Q: What is the target, and where does the binder sit on it?

A: It is an acyl carrier protein from Actinomycetes. The binder, an antibody Fv, sits on a mostly helical patch near its C-terminus. Every structure and binding outcome here is computed rather than measured.

Q: The target sequence is: MTTKTTIEARVKKIVAEKLELTREVNPLAEIIVDLGADDLTMAEIIAALEEEFSLEIPEGDAKRIRTTNDAITYVEMRVPR

The starting heavy and light chains are: VH: EVQLVQSGAEVKKPGSSVKVSCKASGGTFRNHLVSWVRQAPGQGLEWMGVIAFNLGLANYAQKFQGRVTITADESTSTAYMELSSLRSEDTAVYYCARNMTNSTSLIFEYWGQGTLVTVSS VL: NFMLTQPHSVSESPGKTVTISCTRSSGSIDGNTVQWYQQRPGSAPTTVIYENDKRPSGVPDRFSGSIDSSSNSASLTISGLKTEDEADYYCQSDVSSGKAAVFGGGTKLTVL

Folding the sequences together gives this model.
């Protein structure tokens, strides 16, 4: 049967892939300031989260996602419900 | 040393609202969830809801949906819980608690001192 | 959702060992971690066990937690009981998603 991958693992994977990181992401590091993303990469991360989790993330919410932990928390609070 | 300091006790009439504050000192709510839990006299703990402090995003227990609003003020490191349409059954001690980071579970690592809200006619 | 059922009260003599159970009504106890909180009269709760069996710093090793999958329950065990252990104890677990907590009904421990 299908092995469930945690929301945390799936979000970390997206962030690491979009930032081209080979190491595990520190979830409290700021994606732009600490991990070096620019605004385009952040937008790509948001879009990938929307696709992965079948979510719509309004721009107001997206602006508040600063760390990988913020992204994990957002998804965990929205999926399911 | 993290301390959560809550606003003082309140006496309210049925049908009114109460807003309780919870301020972190010696630490921060940044990157944390903050939960509100109440305890009626002689009763157990009842989870009311949670806010993701950085996101301003809240989830509520179904029982309180529509009557509770949980908010955060990053500039003052303060969380708020407002309960409306108060009834005598809402008489309780209201606690805030900071949830531990790096866990998929809600783990209540630090608790405020509690705020007694009394609802009487 | 589910309920967590605890005995209403337990009592035991100083120096002895007590075990407080926490049984989950539906879904697996293994699906989410179990926490335990101590609440002394007139005080806020404090964490004594998290993630099934871990102790926060400052909690003595005579407090231990365990999971029994076959009975769908968790247990808090306090050995070497002291009068200061007299308190209410609550177990807590989460709903699988949506960031929501469920508390057990609480157990009053009397140390006589």
């Amino acid at each position: 049967m299908t092995t469930k991958t945690t929301i945390e693992a799936r979000v970390k994977k997206i962030v690491a892939e979009k930032l081209e990181l080979t190491r595990e992401v520190n979830p409290l590091a700021e994606i732009i300031v600490d991990l070096g993303a620019d605004d385009l990469t952040m937008a790509e991360i948001i879009a990938a989260l929307e696709e992965e989790f079948s979510l719509e993330i309004p721009e107001g919410d997206a602006k508040r996602i600063r760390t990988t932990n913020d992204a994990i928390t957002y998804v965990e609070m929205r999926v399911p419900r | 040393e993290v301390q959560l300091v809550q606003s003082g006790a309140e006496v309210k009439k049925p049908g009114s609202s109460v807003k309780v504050s919870c301020k972190a000192s010696g630490g921060t709510f940044r990157n944390h969830l903050v939960s509100w839990v109440r305890q009626a006299p002689g009763q157990g703990l009842e989870w009311m809801g949670v806010i993701a402090f950085n996101l301003g995003l809240a989830n509520y227990a179904q029982k309180f949906q529509g009557r509770v609003t949980i908010t955060a003020d990053e500039s003052t490191s303060t969380a708020y819980m407002e309960l409306s349409s108060l009834r005598s059954e809402d008489t309780a001690v209201y606690y805030c608690a900071r949830n531990m980071t790096n866990s998929t579970s809600l783990i209540f690592e630090y608790w405020g001192q509690g705020t007694l809200v009394t609802v009487s006619s | 959702n589910f309920m967590l059922t605890q005995p209403h009260s337990v009592s035991e003599s100083p120096g002895k060992t007590v075990t407080i159970s926490c049984t989950r009504s539906s879904g697996s106890i293994d699906g989410n971690t179990v926490q335990w909180y101590q609440q002394r009269p007139g005080s806020a709760p404090t964490t004594v066990i998290y993630e099934n069996d871990k102790r926060p710093s400052g909690v003595p090793d005579r407090f231990s937690g365990s999971i029994d999958s076959s009975s769908n329950s968790a247990s808090l065990t306090i050995s070497g009981l002291k009068t200061e252990d007299e308190a209410d104890y609550y177990c807590q677990s989460d709903v699988s998603s949506g960031k929501a907590a469920v508390f057990g009904g609480g157990t009053k421990l009397t140390v006589l």

How do they meet?

A: With each chain numbered sequentially, heavy CDR-H2 lies along the target from R64 to R78. Heavy CDR-H1 reaches target L28 and E30, while light CDR-L3 meets target E76, M77 and P80. This design is the first template, meaning the best so far.

Q: Heavy N54 hydrogen-bonds to and rests against target D70, and makes a backbone hydrogen bond to target R64. With N to E at position 54, is the complex more or less stable?

A: Less stable, by prediction. Glutamate keeps the backbone bond but trades the D70 contacts for a negative charge beside that aspartate. Repulsion is the likely cost, and the template stays.

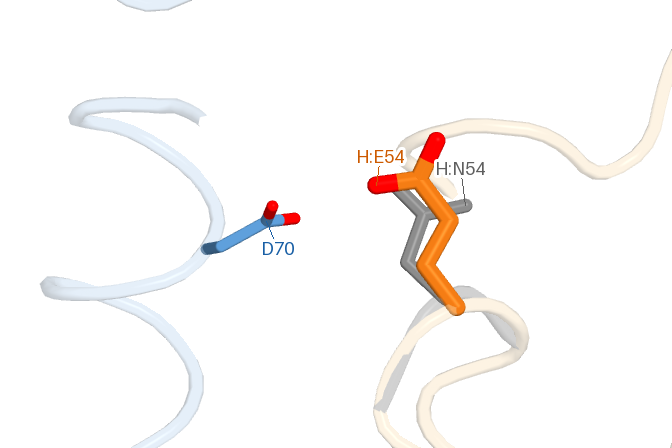
N to E at heavy position 54 beside target D70, with the old side chain gray, the new one orange and the target blue. Only one of the repeated predictions is pictured each time, with dashes for its possible hydrogen bonds; the text counts only contacts that most of the models share.

Q: Heavy T104, in CDR-H3, grazes target E76. Is binding gained or reduced with T to S at position 104?

A: Neither; predicted binding is about unchanged. Serine makes a backbone hydrogen bond to target R81, and the lost methyl group apparently matters little here. The template keeps threonine.

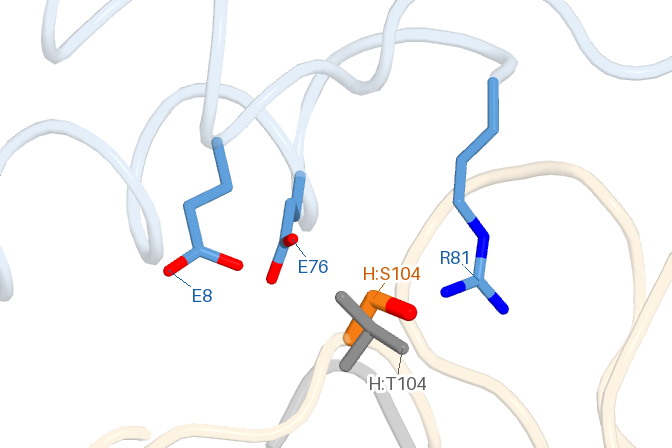
T to S at heavy position 104, with target E8, E76 and R81.

Q: Heavy L55 nestles among target R64, I65, D70, T73 and Y74, with a backbone hydrogen bond to R64. Suppose L to D goes in at position 55. What happens to binding?

A: Predicted binding decreases sharply, and the mutant has no reliable placement on the target. A short, charged side chain probably cannot replace leucine's hydrophobic packing, especially near target D70.

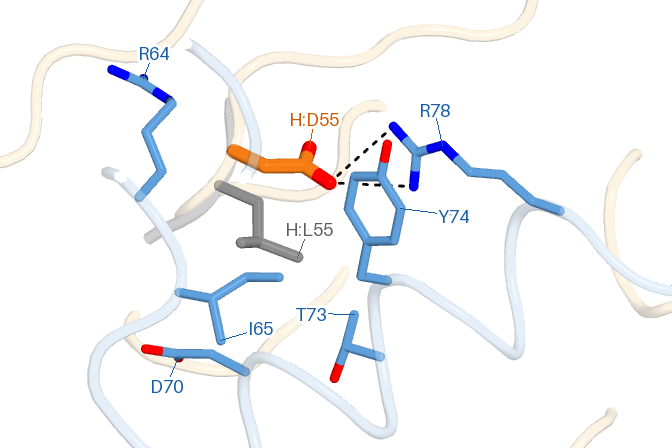
L to D at heavy position 55, with target R64, I65, D70, T73 and Y74.

Q: Heavy V50, in CDR-H2, only brushes target M77. What happens to affinity with V to L at position 50?

A: Predicted affinity holds about steady. Leucine touches M77 just as lightly, while light S97 loses its packing against target P80. This marginal position seems to tolerate a slightly larger hydrophobic residue, but valine stays.

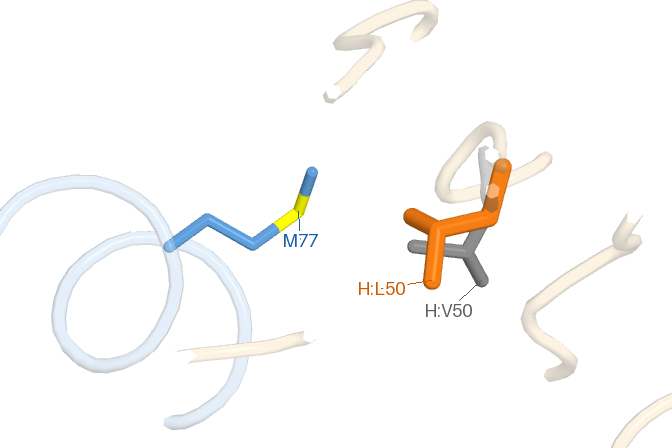
V to L at heavy position 50, with target M77.

Q: Heavy R30 forms a salt bridge with target E30 but lies near the like-charged target R66. Is a mutant with R to S at position 30, plus N to S at heavy position 54 beside target D70, better, worse or the same?

A: About the same in the prediction, so neither is kept. Heavy S30 has no lasting contact, and heavy S54 retains only the backbone bond to target R64. Losing an attraction and a repulsion together may balance out, and the D70 bond may be dispensable, but the substitutions could also mask each other.

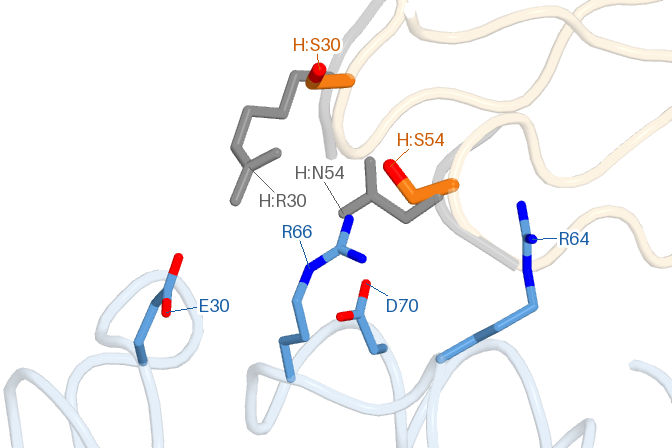
R to S at heavy position 30 and N to S at heavy position 54, with target E30, R64, R66 and D70.

Q: Next to the closely packed heavy L55, heavy G56 skims target R64. Is L to D at position 55 with G to E at position 56 affinity-enhancing, affinity-reducing or neutral?

A: Strongly affinity-reducing, as modelled, with no dependable bound arrangement. Aspartate at position 55 already does comparable harm alone, so the glutamate's own effect is unknown.

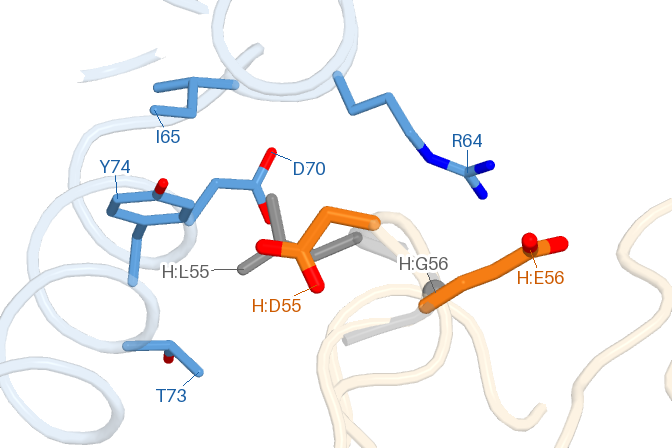
L to D at heavy position 55 and G to E at heavy position 56, laid onto the template's pose, with target R64, I65, D70, T73 and Y74.

Q: Light G98 lightly touches target E76 and V79. With G to A at position 98, plus L to H at heavy position 55 against target I65 and Y74, is the complex more or less stable?

A: Far less stable, by prediction, and no trustworthy pose emerges. Histidine's polar ring may fit the leucine's niche poorly, though neither substitution is tested alone.

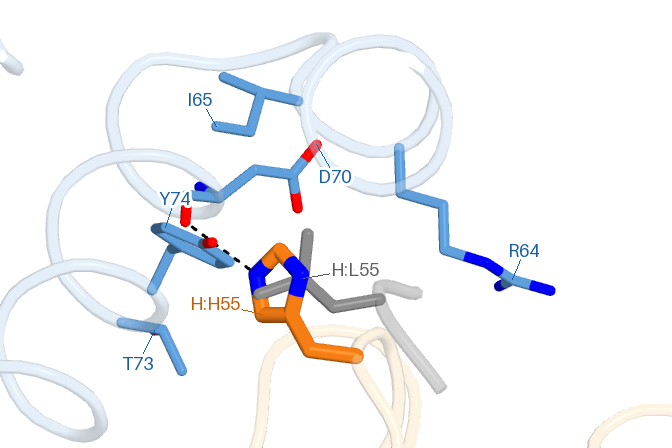
L to H at heavy position 55, with target R64, I65, D70, T73 and Y74.

Q: In CDR-H1, heavy N31 rests on target L28 and heavy L33 grazes target T73. Is binding gained or reduced with N to F at position 31 and L to S at position 33?

A: Reduced, the prediction says. Phenylalanine still lies against L28, serine makes no consistent contact, and light S97 comes off target P80. The ring finds no new partner, and the leucine may help support the loop, but their shares cannot be separated.

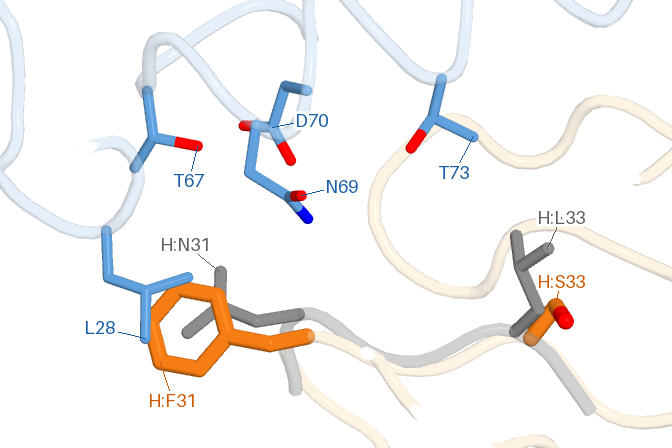
N to F at heavy position 31 and L to S at heavy position 33, with target L28, T67, N69, D70 and T73.

Q: Heavy N59 leans on target M77. Suppose N to W goes in at position 59. What happens to binding?

A: Computed binding decreases. Tryptophan still meets M77, but heavy L57 loses its packing against target M77 and R78. The bulky ring probably crowds its neighbor.

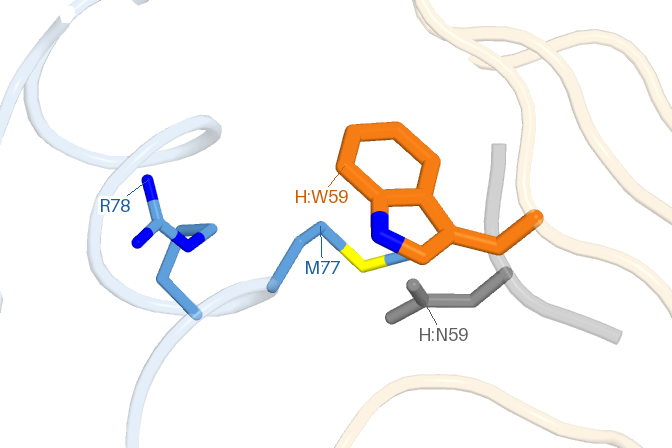
N to W at heavy position 59, with target M77 and R78.

Q: Heavy L57 lies against target Y74, M77 and R78, and heavy V50 brushes M77. What happens to affinity with L to W at position 57 and V to I at position 50?

A: Predicted affinity falls steeply, and the binder cannot be placed with confidence. Since position 50 tolerates leucine, an oversized tryptophan is the likelier cause, though isoleucine is not cleared. The starting design remains the template.

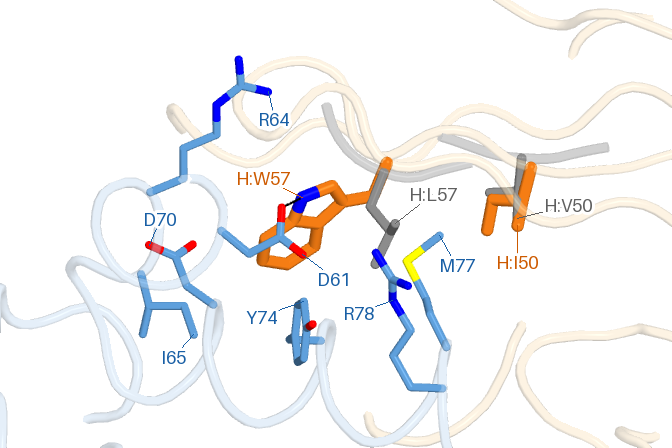
L to W at heavy position 57 and V to I at heavy position 50, with target residues including Y74, M77 and R78.

Q: Light D94, in CDR-L3, has no persistent target contact. Is D to E at position 94 better, worse or the same for binding?

A: Better, as predicted, and this mutant becomes the template. Glutamate has no persistent contact either. Elsewhere, heavy A52 now meets target M77, and heavy T104 rests on target T73 and hydrogen-bonds to target E76. Light S97 leaves target P80, and light K99 loses its salt bridge to E76. The effect looks indirect, and the contacts do not explain how it arises.

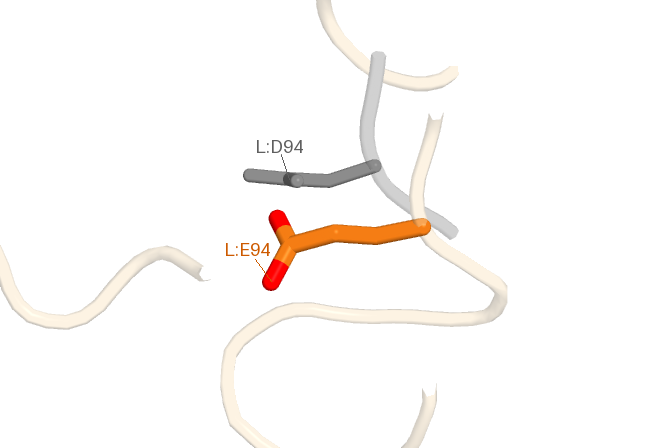
D to E at light position 94, with no target residue close enough to draw.

Q: In CDR-H3, heavy N102 just reaches target L28, and heavy S105 skims target K4. How would you classify N to G at position 102 with S to N at position 105?

A: Affinity-enhancing in the prediction, so both join the template. Glycine makes a backbone hydrogen bond to target N69, while asparagine still only skims K4. Heavy T104 trades target T73 and E76 for packing against N69 and I72. Light S97 gains target R81, and heavy L57 loses target R78. Glycine's flexibility may let the loop settle closer, but neither substitution can take sole credit.

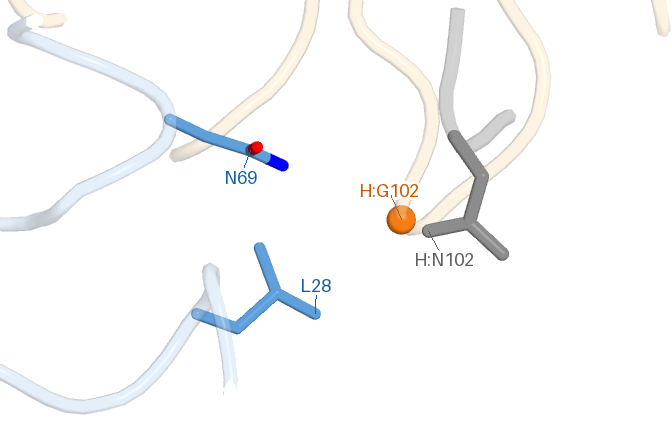
N to G at heavy position 102, with target L28 and N69.

Q: Heavy T104 now sits against target N69 and I72. With T to Q at position 104, is the complex more or less stable?

A: Much less stable, as computed, so threonine stays. The pose shifts, and glutamine lies against target R81 and makes a backbone hydrogen bond to it. Heavy G102 loses its bond to target N69, and heavy N54 and L55 lose packing against target D70 and I65 respectively. New contacts, including a salt bridge from light E94 to target R81, do not compensate. Serine's tolerance in the earlier template suggests that glutamine is too long here.

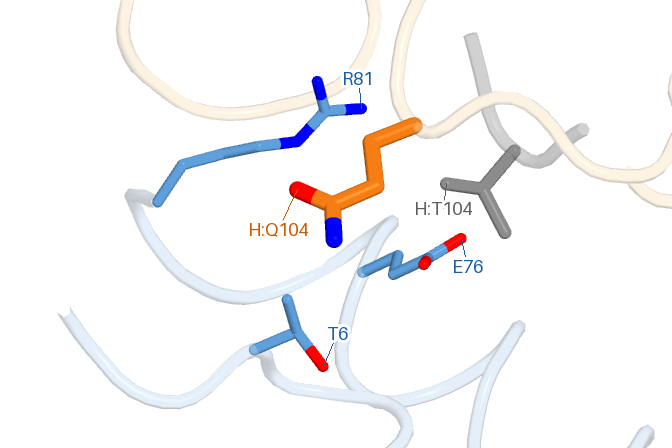
T to Q at heavy position 104, with the template laid onto the new pose beside target T6, E76 and R81.

Q: Light G98 now shares a backbone-to-backbone hydrogen bond with target E76. Is binding gained or reduced with G to P at position 98?

A: Gained, by prediction, and proline enters the template. Its ring fits against target P80 and R81, while light K99 takes over the backbone bond to E76. Light S97 moves from target R81 to V79, and heavy N59 hydrogen-bonds to the backbone of target M77. Proline probably stiffens the loop while adding nonpolar contact.

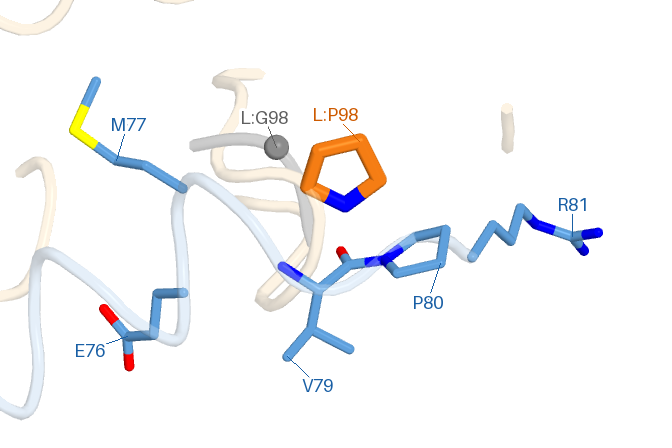
G to P at light position 98, with target E76, M77, V79, P80 and R81.

Q: In this template, heavy L55 contacts target R64, I65, T73 and Y74. Suppose L to D goes in at position 55 here. What happens to binding?

A: Predicted binding decreases greatly, so leucine stays. Aspartate forms a salt bridge with target R78, and heavy A52 and L57 pick up target M77 and R78 respectively. However, the leucine's packing disappears, heavy N54 loses target D70, and heavy N31 loses target L28. A salt bridge appears to be a poor trade for that hydrophobic fit.

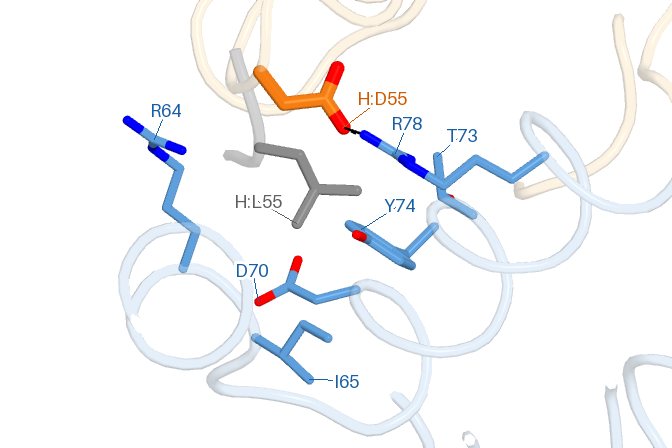
L to D at heavy position 55, with target R64, I65, D70, T73, Y74 and R78.

Q: Which design is best overall?

A: The one with D to E at light position 94, G to P at light position 98, N to G at heavy position 102 and S to N at heavy position 105. It is predicted to bind far better than the start, with a confidently modelled interface.

Its sequences are: VH: EVQLVQSGAEVKKPGSSVKVSCKASGGTFRNHLVSWVRQAPGQGLEWMGVIAFNLGLANYAQKFQGRVTITADESTSTAYMELSSLRSEDTAVYYCARNMTGSTNLIFEYWGQGTLVTVSS VL: NFMLTQPHSVSESPGKTVTISCTRSSGSIDGNTVQWYQQRPGSAPTTVIYENDKRPSGVPDRFSGSIDSSSNSASLTISGLKTEDEADYYCQSEVSSPKAAVFGGGTKLTVL

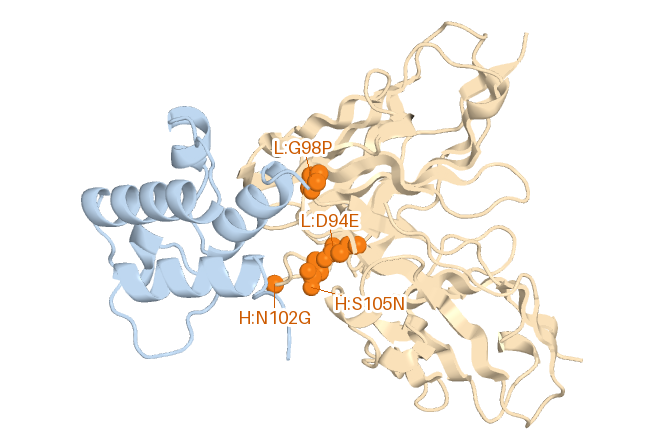
The whole final complex, with the target pale blue, the binder pale orange and side chains that differ from the start as orange spheres.

Q: What does this target want from a binder?

A: The predictions favor leucines at heavy positions 55 and 57, covering target I65, T73, Y74 and M77. Compact polar residues suit their flanks, with heavy N54 at target D70 and heavy N59 at target M77. In CDR-H3, they favor heavy G102 together with N105, and a small residue such as threonine at position 104 against target N69 and I72. In the light chain, they favor P98 against the target's tail, beside K99 pairing with target E76, and E94, whose benefit seems indirect.

They disfavor negative charge at heavy positions 54 and especially 55, tryptophan at heavy 59 and glutamine at heavy 104. Histidine at heavy 55 and tryptophan at heavy 57 also look worth avoiding, though that evidence comes only from paired substitutions.